# A three-helix minibinder against a Bacteroides SH3 beta-barrel fold-containing protein

Our target is an SH3 beta-barrel fold-containing protein from Bacteroides, or possibly one domain of it: MKKNFRHDVMSLAHRIFSLAQMSWSIALKKAWLIVKLITKMHKGVASFQYQKTDGSIRSAQGTLLKSITDLLVNGNGKSNDKTVAYFDIEKQAFRCFKIENILTIA

Our starting design is a 69-residue minibinder: MSEKEKKELRAVLEEQMEETKEMLKEDDLSDESRRLLKNFLGVQIILMGIVDGILKEENFFDYVKAFMQ

A model of the two together, with the target as the first chain:
Amino acid sequence: MKKNFRHDVMSLAHRIFSLAQMSWSIALKKAWLIVKLITKMHKGVASFQYQKTDGSIRSAQGTLLKSITDLLVNGNGKSNDKTVAYFDIEKQAFRCFKIENILTIA
Amino acid sequence: MSEKEKKELRAVLEEQMEETKEMLKEDDLSDESRRLLKNFLGVQIILMGIVDGILKEENFFDYVKAFMQ
């Protein structure tokens, strides 16, 4: 699975730079939320909120536990430097959201 | 980058770098999470150099590439 803002420093740098079109401070605040979220999801289930494209807010529970991702990921997802993918507990499916739309993590 | 933006960015970087370093002390991090945190710290260090005027913003990706080596 290429890219979910995970392990490649160039991918991380591209994501932060893309966010910095707003400002570097905002970009780092959002990037830090994303880094913390991914770290929590590698350990288990995290609770977080993001804004959907229709403007509404989703309160999600998601995970990136390796046992789950190894079992359920079929083929190469179409991720890029602009999104985070996660396994959504309520939807029982992989979802993604744009990194600039992250709001909070619990 | 304006002086107001530099001041805001420095405050964010100082707080986040401290938090990142504390998280890296945890023994139960996955390899993936440890690598992500180390990479984020590297980017934070580069941005602090830009804020301090030692590094140039337009060279950001060049510095990231050098960090990888």
């Amino acid at each position: 699975m290429k890219k979910n803002f995970r392990h490649d420093v160039m991918s991380l740098a591209h994501r932060i730079f893309s966010l910095a079109q707003m400002s570097w401070s905002i970009a780092l605040k959002k990037a830090w939320l994303i880094v913390k979220l991914i770290t929590k999801m590698h350990k288990g289930v995290a609770s977080f909120q993001y804004q959907k494209t229709d403007g509404s807010i989703r309160s999600a529970q998601g995970t990136l536990l390796k046992s789950i991702t190894d079992l359920l990921v079929n083929g190469n997802g179409k991720s890029n430097d602009k999104t985070v993918a996660y396994f959504d507990i309520e939807k029982q499916a992989f979802r993604c959201f744009k990194i600039e739309n992250i709001l909070t993590i619990a | 980058m304006s002086e107001k933006e530099k001041k805001e960015l420095r405050a964010v970087l100082e707080e986040q770098m401290e938090e990142t370093k504390e998280m890296l002390k945890e023994d139960d991090l996955s390899d993936e999470s440890r690598r992500l945190l180390k990479n984020f710290l590297g980017v934070q260090i580069i941005l602090m150099g830009i804020v301090d005027g030692i590094l140039k913003e337009e060279n950001f990706f060049d510095y990231v590439k050098a960090f990888m080596q």

The site is mostly helical. It includes the target's hydrophobic V9, M10, A13, F17, W24, L28, W32 and V35, along with polar residues such as K36, H42 and K43. Every structure and binding outcome here is computed, and nothing has been measured. Mutations are always in the binder, and each variant is built on and compared with the working design, the best one so far.

1. We begin with N39I and F60L, and predicted binding is greatly reduced. In helix 2, N39 hydrogen-bonds to the backbone of target H7, which isoleucine cannot do; it lies against target F5 and V9 instead. In helix 3, F60 spans target A13, F17 and W24, while leucine reaches only W24. Losing that broad aromatic coverage is a plausible cost, though the pair is tested together.

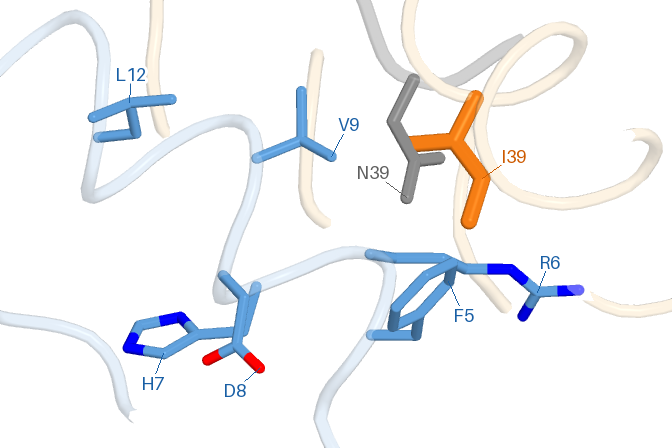
N39I beside target F5, H7 and V9, with the old side chain gray, the new one orange and target residues blue. Throughout, dashed lines are the polar contacts of just the one model drawn; the discussion ignores those that don't recur across predictions.

2. With E19R and D28Y, the design is predicted to bind far worse. E19, in helix 1, hydrogen-bonds to target W32, and loop residue D28 forms a salt bridge with target K43. The variant cannot be placed reliably, so its new contacts are unknown. Removing acids that face a lysine-bearing helix may be the trouble.

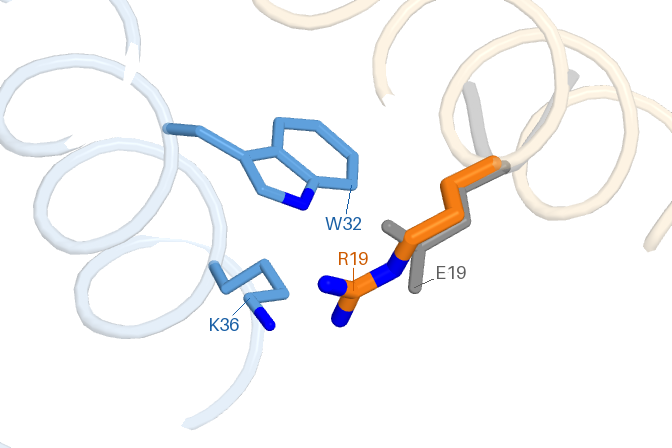
E19R near target W32 and K36, overlaid on the earlier design's pose.

3. E19V with L37M is computed to be strongly unfavorable. Valine cannot accept the hydrogen bond from target W32, and a more flexible methionine replaces the helix 2 leucine resting on target W32 and V35. No dependable pose emerges, and either change could be responsible.

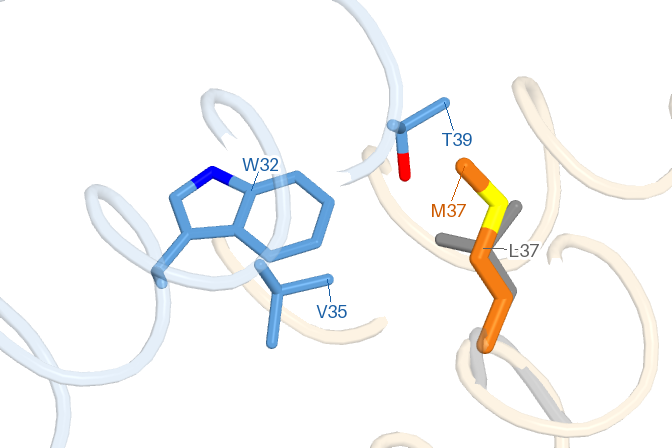
L37M near target W32, V35 and T39, superposed on the earlier design's pose.

4. Next come N39D, L41F and V51A, all in helix 2, and predicted binding is improved. D39 lies against target F5 and V9 and gives up the hydrogen bond to target H7, so losing that bond alone probably does not explain variant 1. Positions 41 and 51 have no stable contact with the target before or after. The contacts leave the gain unexplained, and all three mutations enter the working design.

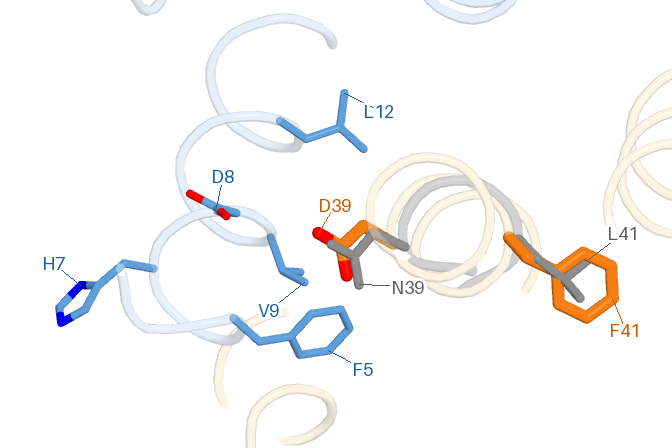
N39D and L41F, with target F5, H7, V9 and L12.

5. The combination of L9F, E57V and Q69D underperforms in silico. In helix 1, F9 adds contact with target L28 but loses the backbone hydrogen bond to target S25. D69, at the binder's end, turns a glancing contact with target R6 into a salt bridge. Loop residue E57, however, hydrogen-bonds to target W24, which valine only grazes. The lost polar bonds may outweigh the additions.

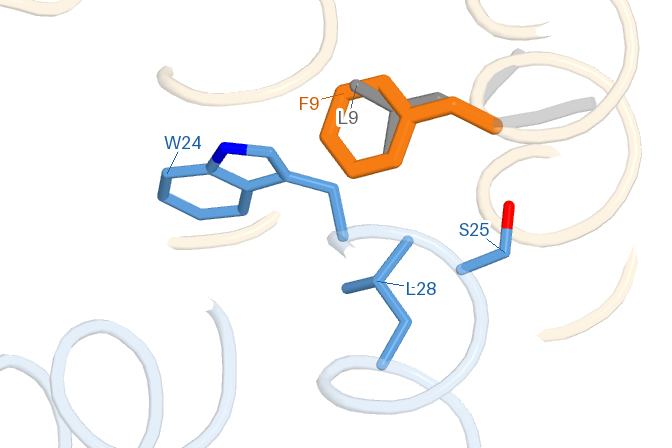
L9F alongside target W24, S25 and L28.

6. Pairing L9F with L37W leaves predicted binding essentially unchanged. This time F9 keeps the bond to target S25. Where L37 touches only target W32, tryptophan also reaches target V35 and K36 and hydrogen-bonds to target T39. Meanwhile the binder's E19 loses its hydrogen bond to target W32, and its T20 and M23 lose contact with that ring. This looks like an even trade, and the working design stays.

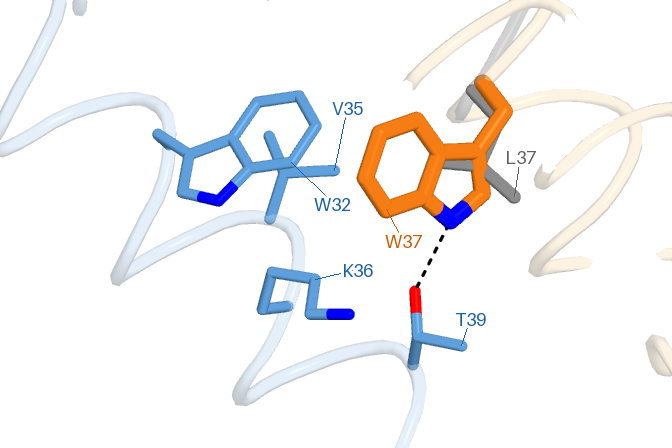
L37W among target W32, V35, K36 and T39.

7. S33Y and R35A, early in helix 2, reduce predicted binding sharply. S33 touches target T39 and hydrogen-bonds to target H42; tyrosine leans on target I38 and H42 without that bond, and the binder's L36 loses target I38. Alanine gives up R35's contact with target F5 and just brushes target R6. Crowding at one position and lost reach at the other could both contribute.

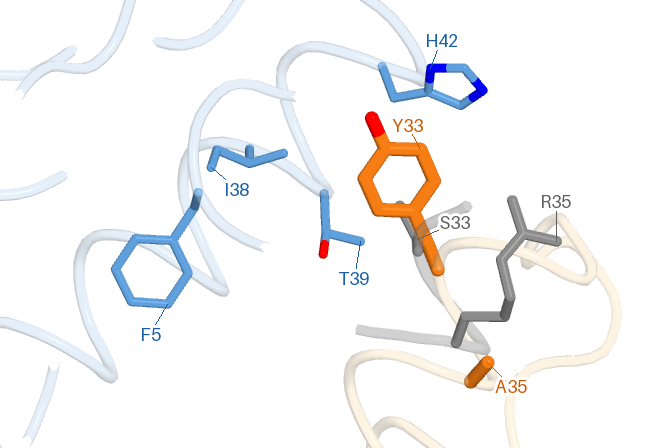
S33Y and R35A beside target F5, I38, T39 and H42.

8. A variant carrying D28W and M68L is predicted to bind much worse. Tryptophan removes the charge that pairs with target K43. In helix 3, a shorter, branched leucine replaces the methionine lying across target R6, V9 and M10. The resulting pose is uncertain, but this is another setback involving D28, consistent with a useful salt bridge.

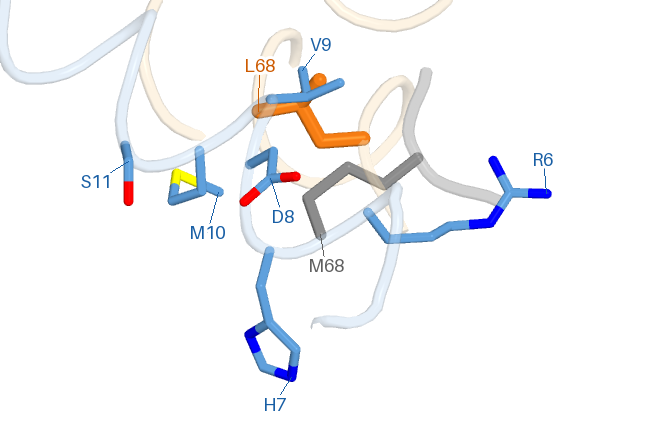
M68L near target R6, V9 and M10, shown in the earlier design's pose.

9. T20R with F61L outperforms the working design in silico. R20, in helix 1, touches target W32 as threonine does, and L61, in helix 3, keeps phenylalanine's contacts with target A13, H14 and F17. The differences appear among their neighbors: the binder's E19 gains a salt bridge with target K36, and its F60 reaches target I16, although its V43 and F67 lose contacts. A subtle reseating may explain the benefit, and both mutations are carried forward.

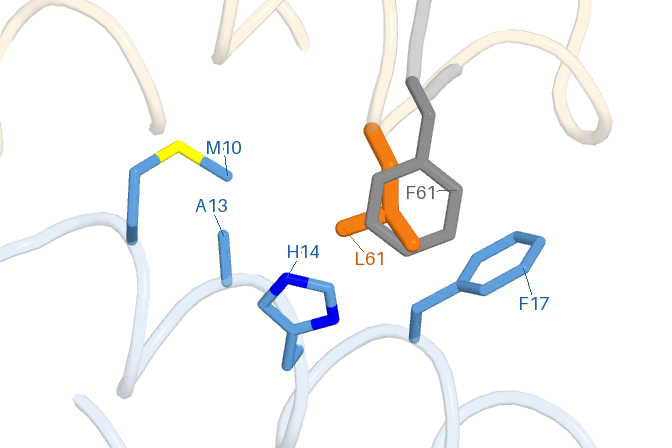
F61L facing target M10, A13, H14 and F17.

10. For E8W, L13Y and L36S, predicted binding is heavily reduced. E8 only skims target S25 and K29, but L13 sits on target L28, and L36 on target V35 and I38. With no reliable pose, we can only infer that added bulk in helix 1, or a small polar serine facing a greasy patch, spoils the fit.

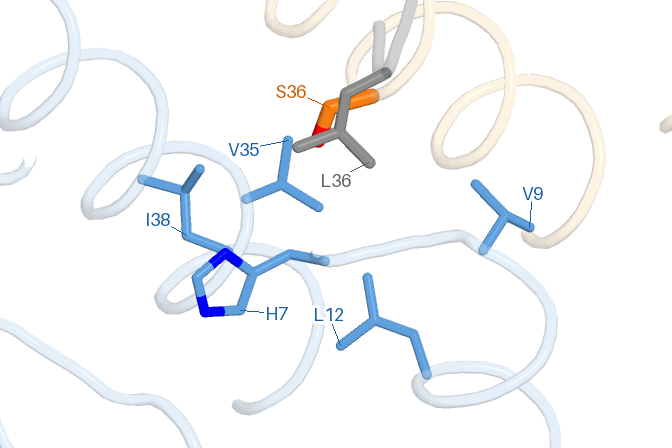
L36S near target V35 and I38, placed on the earlier design's pose.

11. L9Y and V12F together are computed to be highly unfavorable. L9 meets target W24 and S25, while V12 nestles against target L28 and K29. The new arrangement is unresolved. Phenylalanine at 9 is tolerated in variant 6, so size there is not the whole story; the hydroxyl, or a second ring one turn away, may be too much.

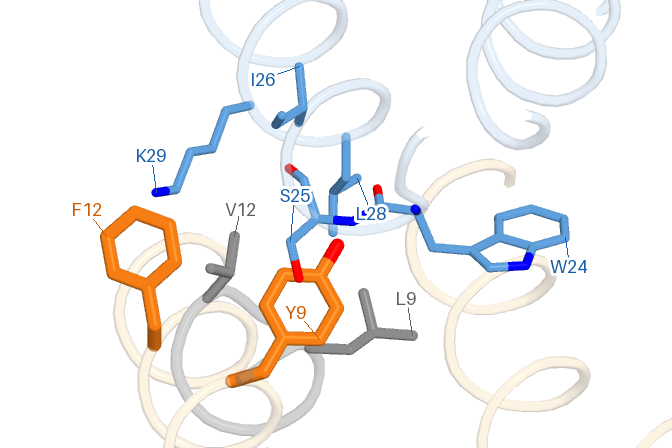
L9Y and V12F near target W24, S25, L28 and K29, overlaid on the earlier design's pose.

12. With L36F and L47K, the design underperforms badly in silico. Both helix 2 leucines cover hydrophobic surface, L36 on target V35 and I38, and L47 on target W24 and L28. No trustworthy pose results. Burying a lysine's charge would be costly, though the phenylalanine may contribute too.

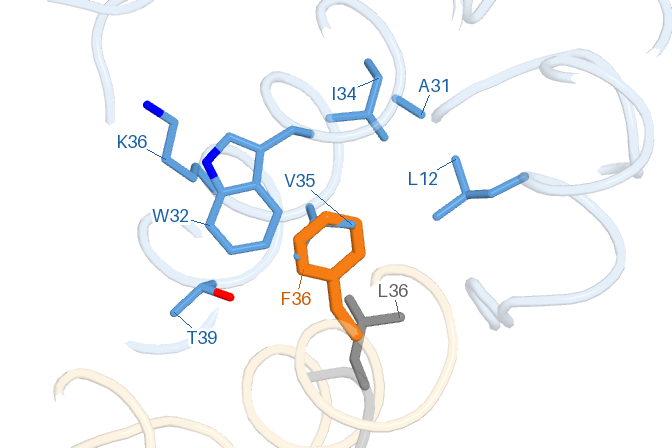
L36F near target W32, V35 and T39, superposed on the earlier design's pose.

13. E19Y, E32D and F60L give a steep fall in predicted binding. Tyrosine removes E19's salt bridge with target K36, aspartate shortens the helix 2 residue bonded to target H42, and leucine replaces the ring spanning target A13, I16, F17 and W24. The pose is indeterminate and the causes inseparable, although F60L also features in variant 1.

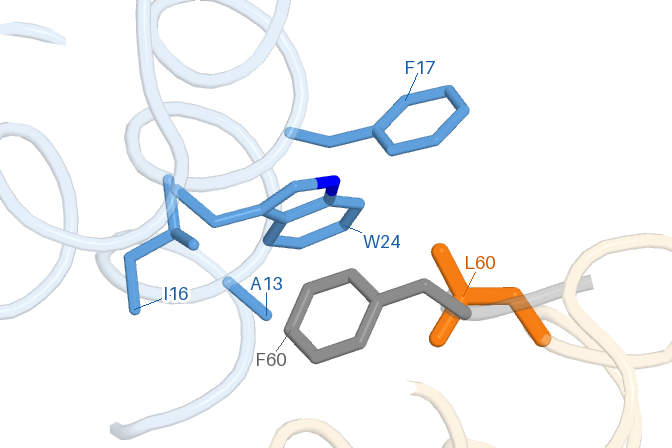
F60L near target A13, I16, F17 and W24, shown in the earlier design's pose.

14. The set L13R, E32R and L36F is predicted to bind far worse. R32 trades the hydrogen bond to target H42 for a salt bridge with target D8 and contact with target F5 and H42. F36 keeps leucine's partners and adds target D8 and V9. Yet R13 all but loses target L28, and the binder's S33 loses target T39 and H42. The added contacts apparently fail to repay these losses.

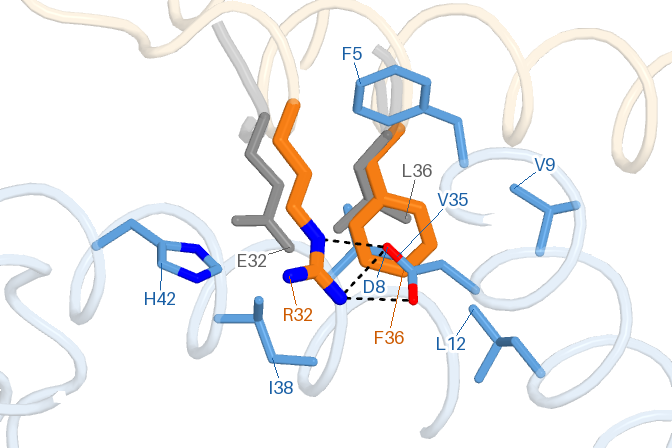
L36F and E32R among target F5, D8, V9, V35, I38 and H42.

15. L9W, Q16L and K65W prove strongly unfavorable in the computation. Tryptophans replace L9, beside target W24, and helix 3's K65, which hardly reaches target M10. Leucine removes the polar tip of Q16, which lies against target L28 and W32. The variant has no well-defined pose, so crowding and lost polarity both remain possible causes.

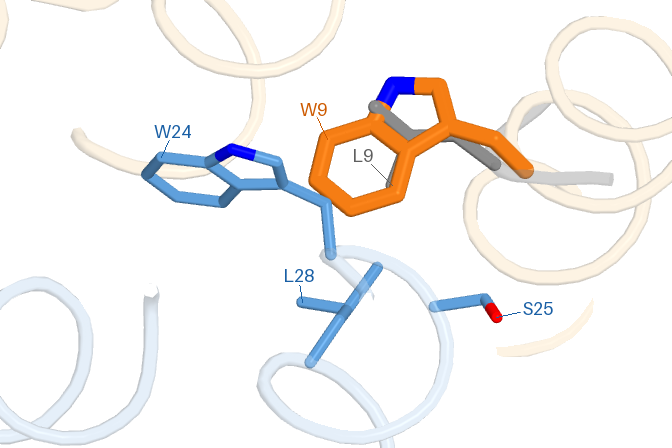
L9W with target W24, S25 and L28.

16. Predicted binding is greatly reduced by L37N, L47A and E58N. Loop residue E58 only grazes target F17, but L37 covers target W32, and L47 covers target W24 and L28. The new contacts cannot be read with confidence. Stripping hydrophobic cover from both tryptophans is the likeliest explanation.

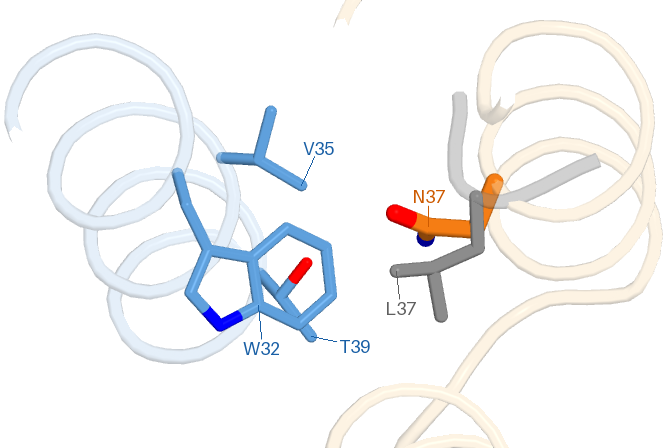
L37N near target W32, V35 and T39, placed on the earlier design's pose.

17. With E18K in helix 1 and D52N in helix 2, the design is predicted to bind better. Neither position has a lasting target contact, before or after. The binder's S33 even loses its hydrogen bond to target H42, so the contacts do not account for the result. Altered surface charge or helix stability might. Both mutations join the working design.

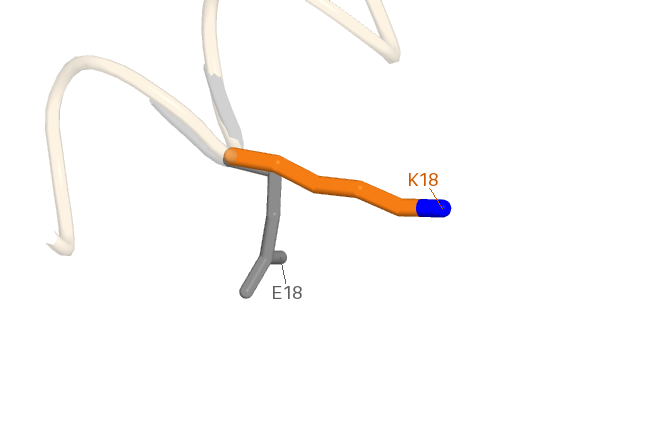
E18K, with no target residue close enough to be drawn.

18. E26R with E32D underperforms by a wide margin in silico. Loop residue E26 forms a salt bridge with target K43, and arginine would put like charges together. Aspartate shortens the side chain touching target F5 and H42. Repulsion is a reasonable guess, but the pose is unreliable, and E32D is also present in variant 13.

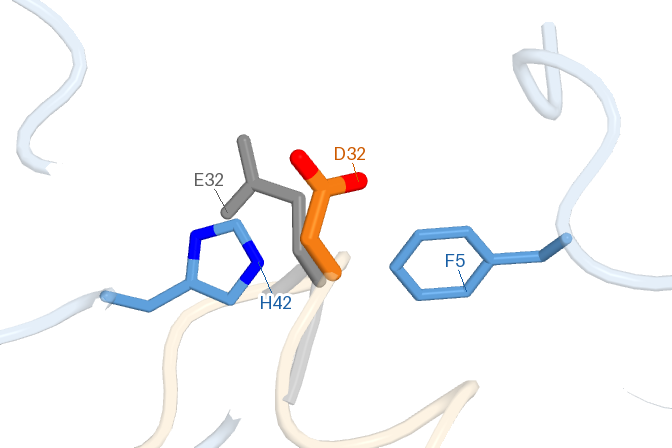
E32D near target F5 and H42, overlaid on the earlier design's pose.

19. L13M and R20K are computed to be unfavorable. M13 still touches target L28, and K20 still touches target W32. Elsewhere, the binder's L9 gains target L28, but its V12 loses that residue, its E32 loses target H42, and its F60 loses target I16. Even conservative swaps seem able to shift the fit.

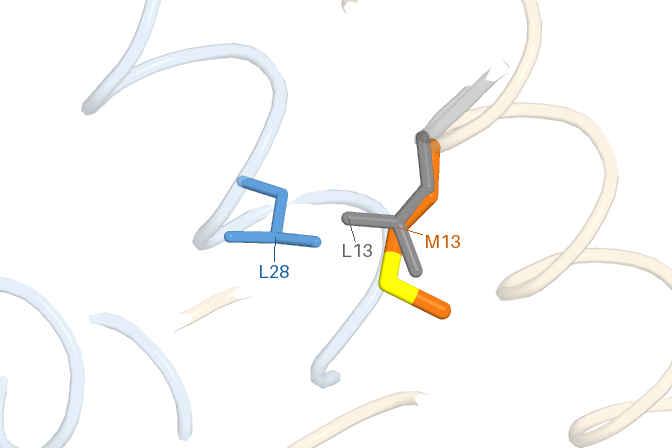
L13M beside target L28.

The best design overall is variant 17, carrying E18K, T20R, N39D, L41F, V51A, D52N and F61L. It has a confidently modelled interface and is predicted to bind far better than the start.

Its sequence is: MSEKEKKELRAVLEEQMKERKEMLKEDDLSDESRRLLKDFFGVQIILMGIANGILKEENFLDYVKAFMQ

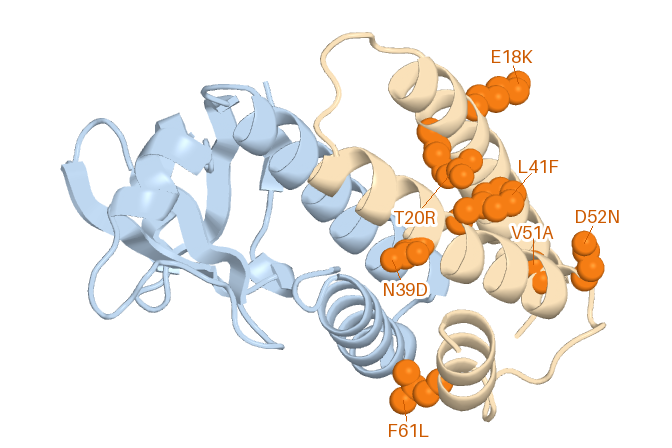
The final complex, with the target pale blue, the binder pale orange and side chains that differ from the start as orange spheres.

So what does this target want? Because mutations always come in groups, our lessons about single positions are inferences. The predictions favor a well-fitted hydrophobic surface: the binder's V12 and L13 on target L28, L47 on target W24 and L28, L36 on target V35 and I38, and L37 on target W32. The binder's F40, never mutated, lies at the center. Position 60 appears to need its aromatic ring, while leucine serves at 61.

Around that surface, the predictions favor acids facing the target's lysines, with E19 at K36 and both E26 and D28 at K43. They also favor keeping E57 bonded to target W24, and Q16 and R20 against target W32. They disfavor removing those acids, putting polar or charged residues in place of the interface leucines, and adding bulk merely to gain contacts. Positions away from the target deserve attention too, since changes there alone can improve predicted binding.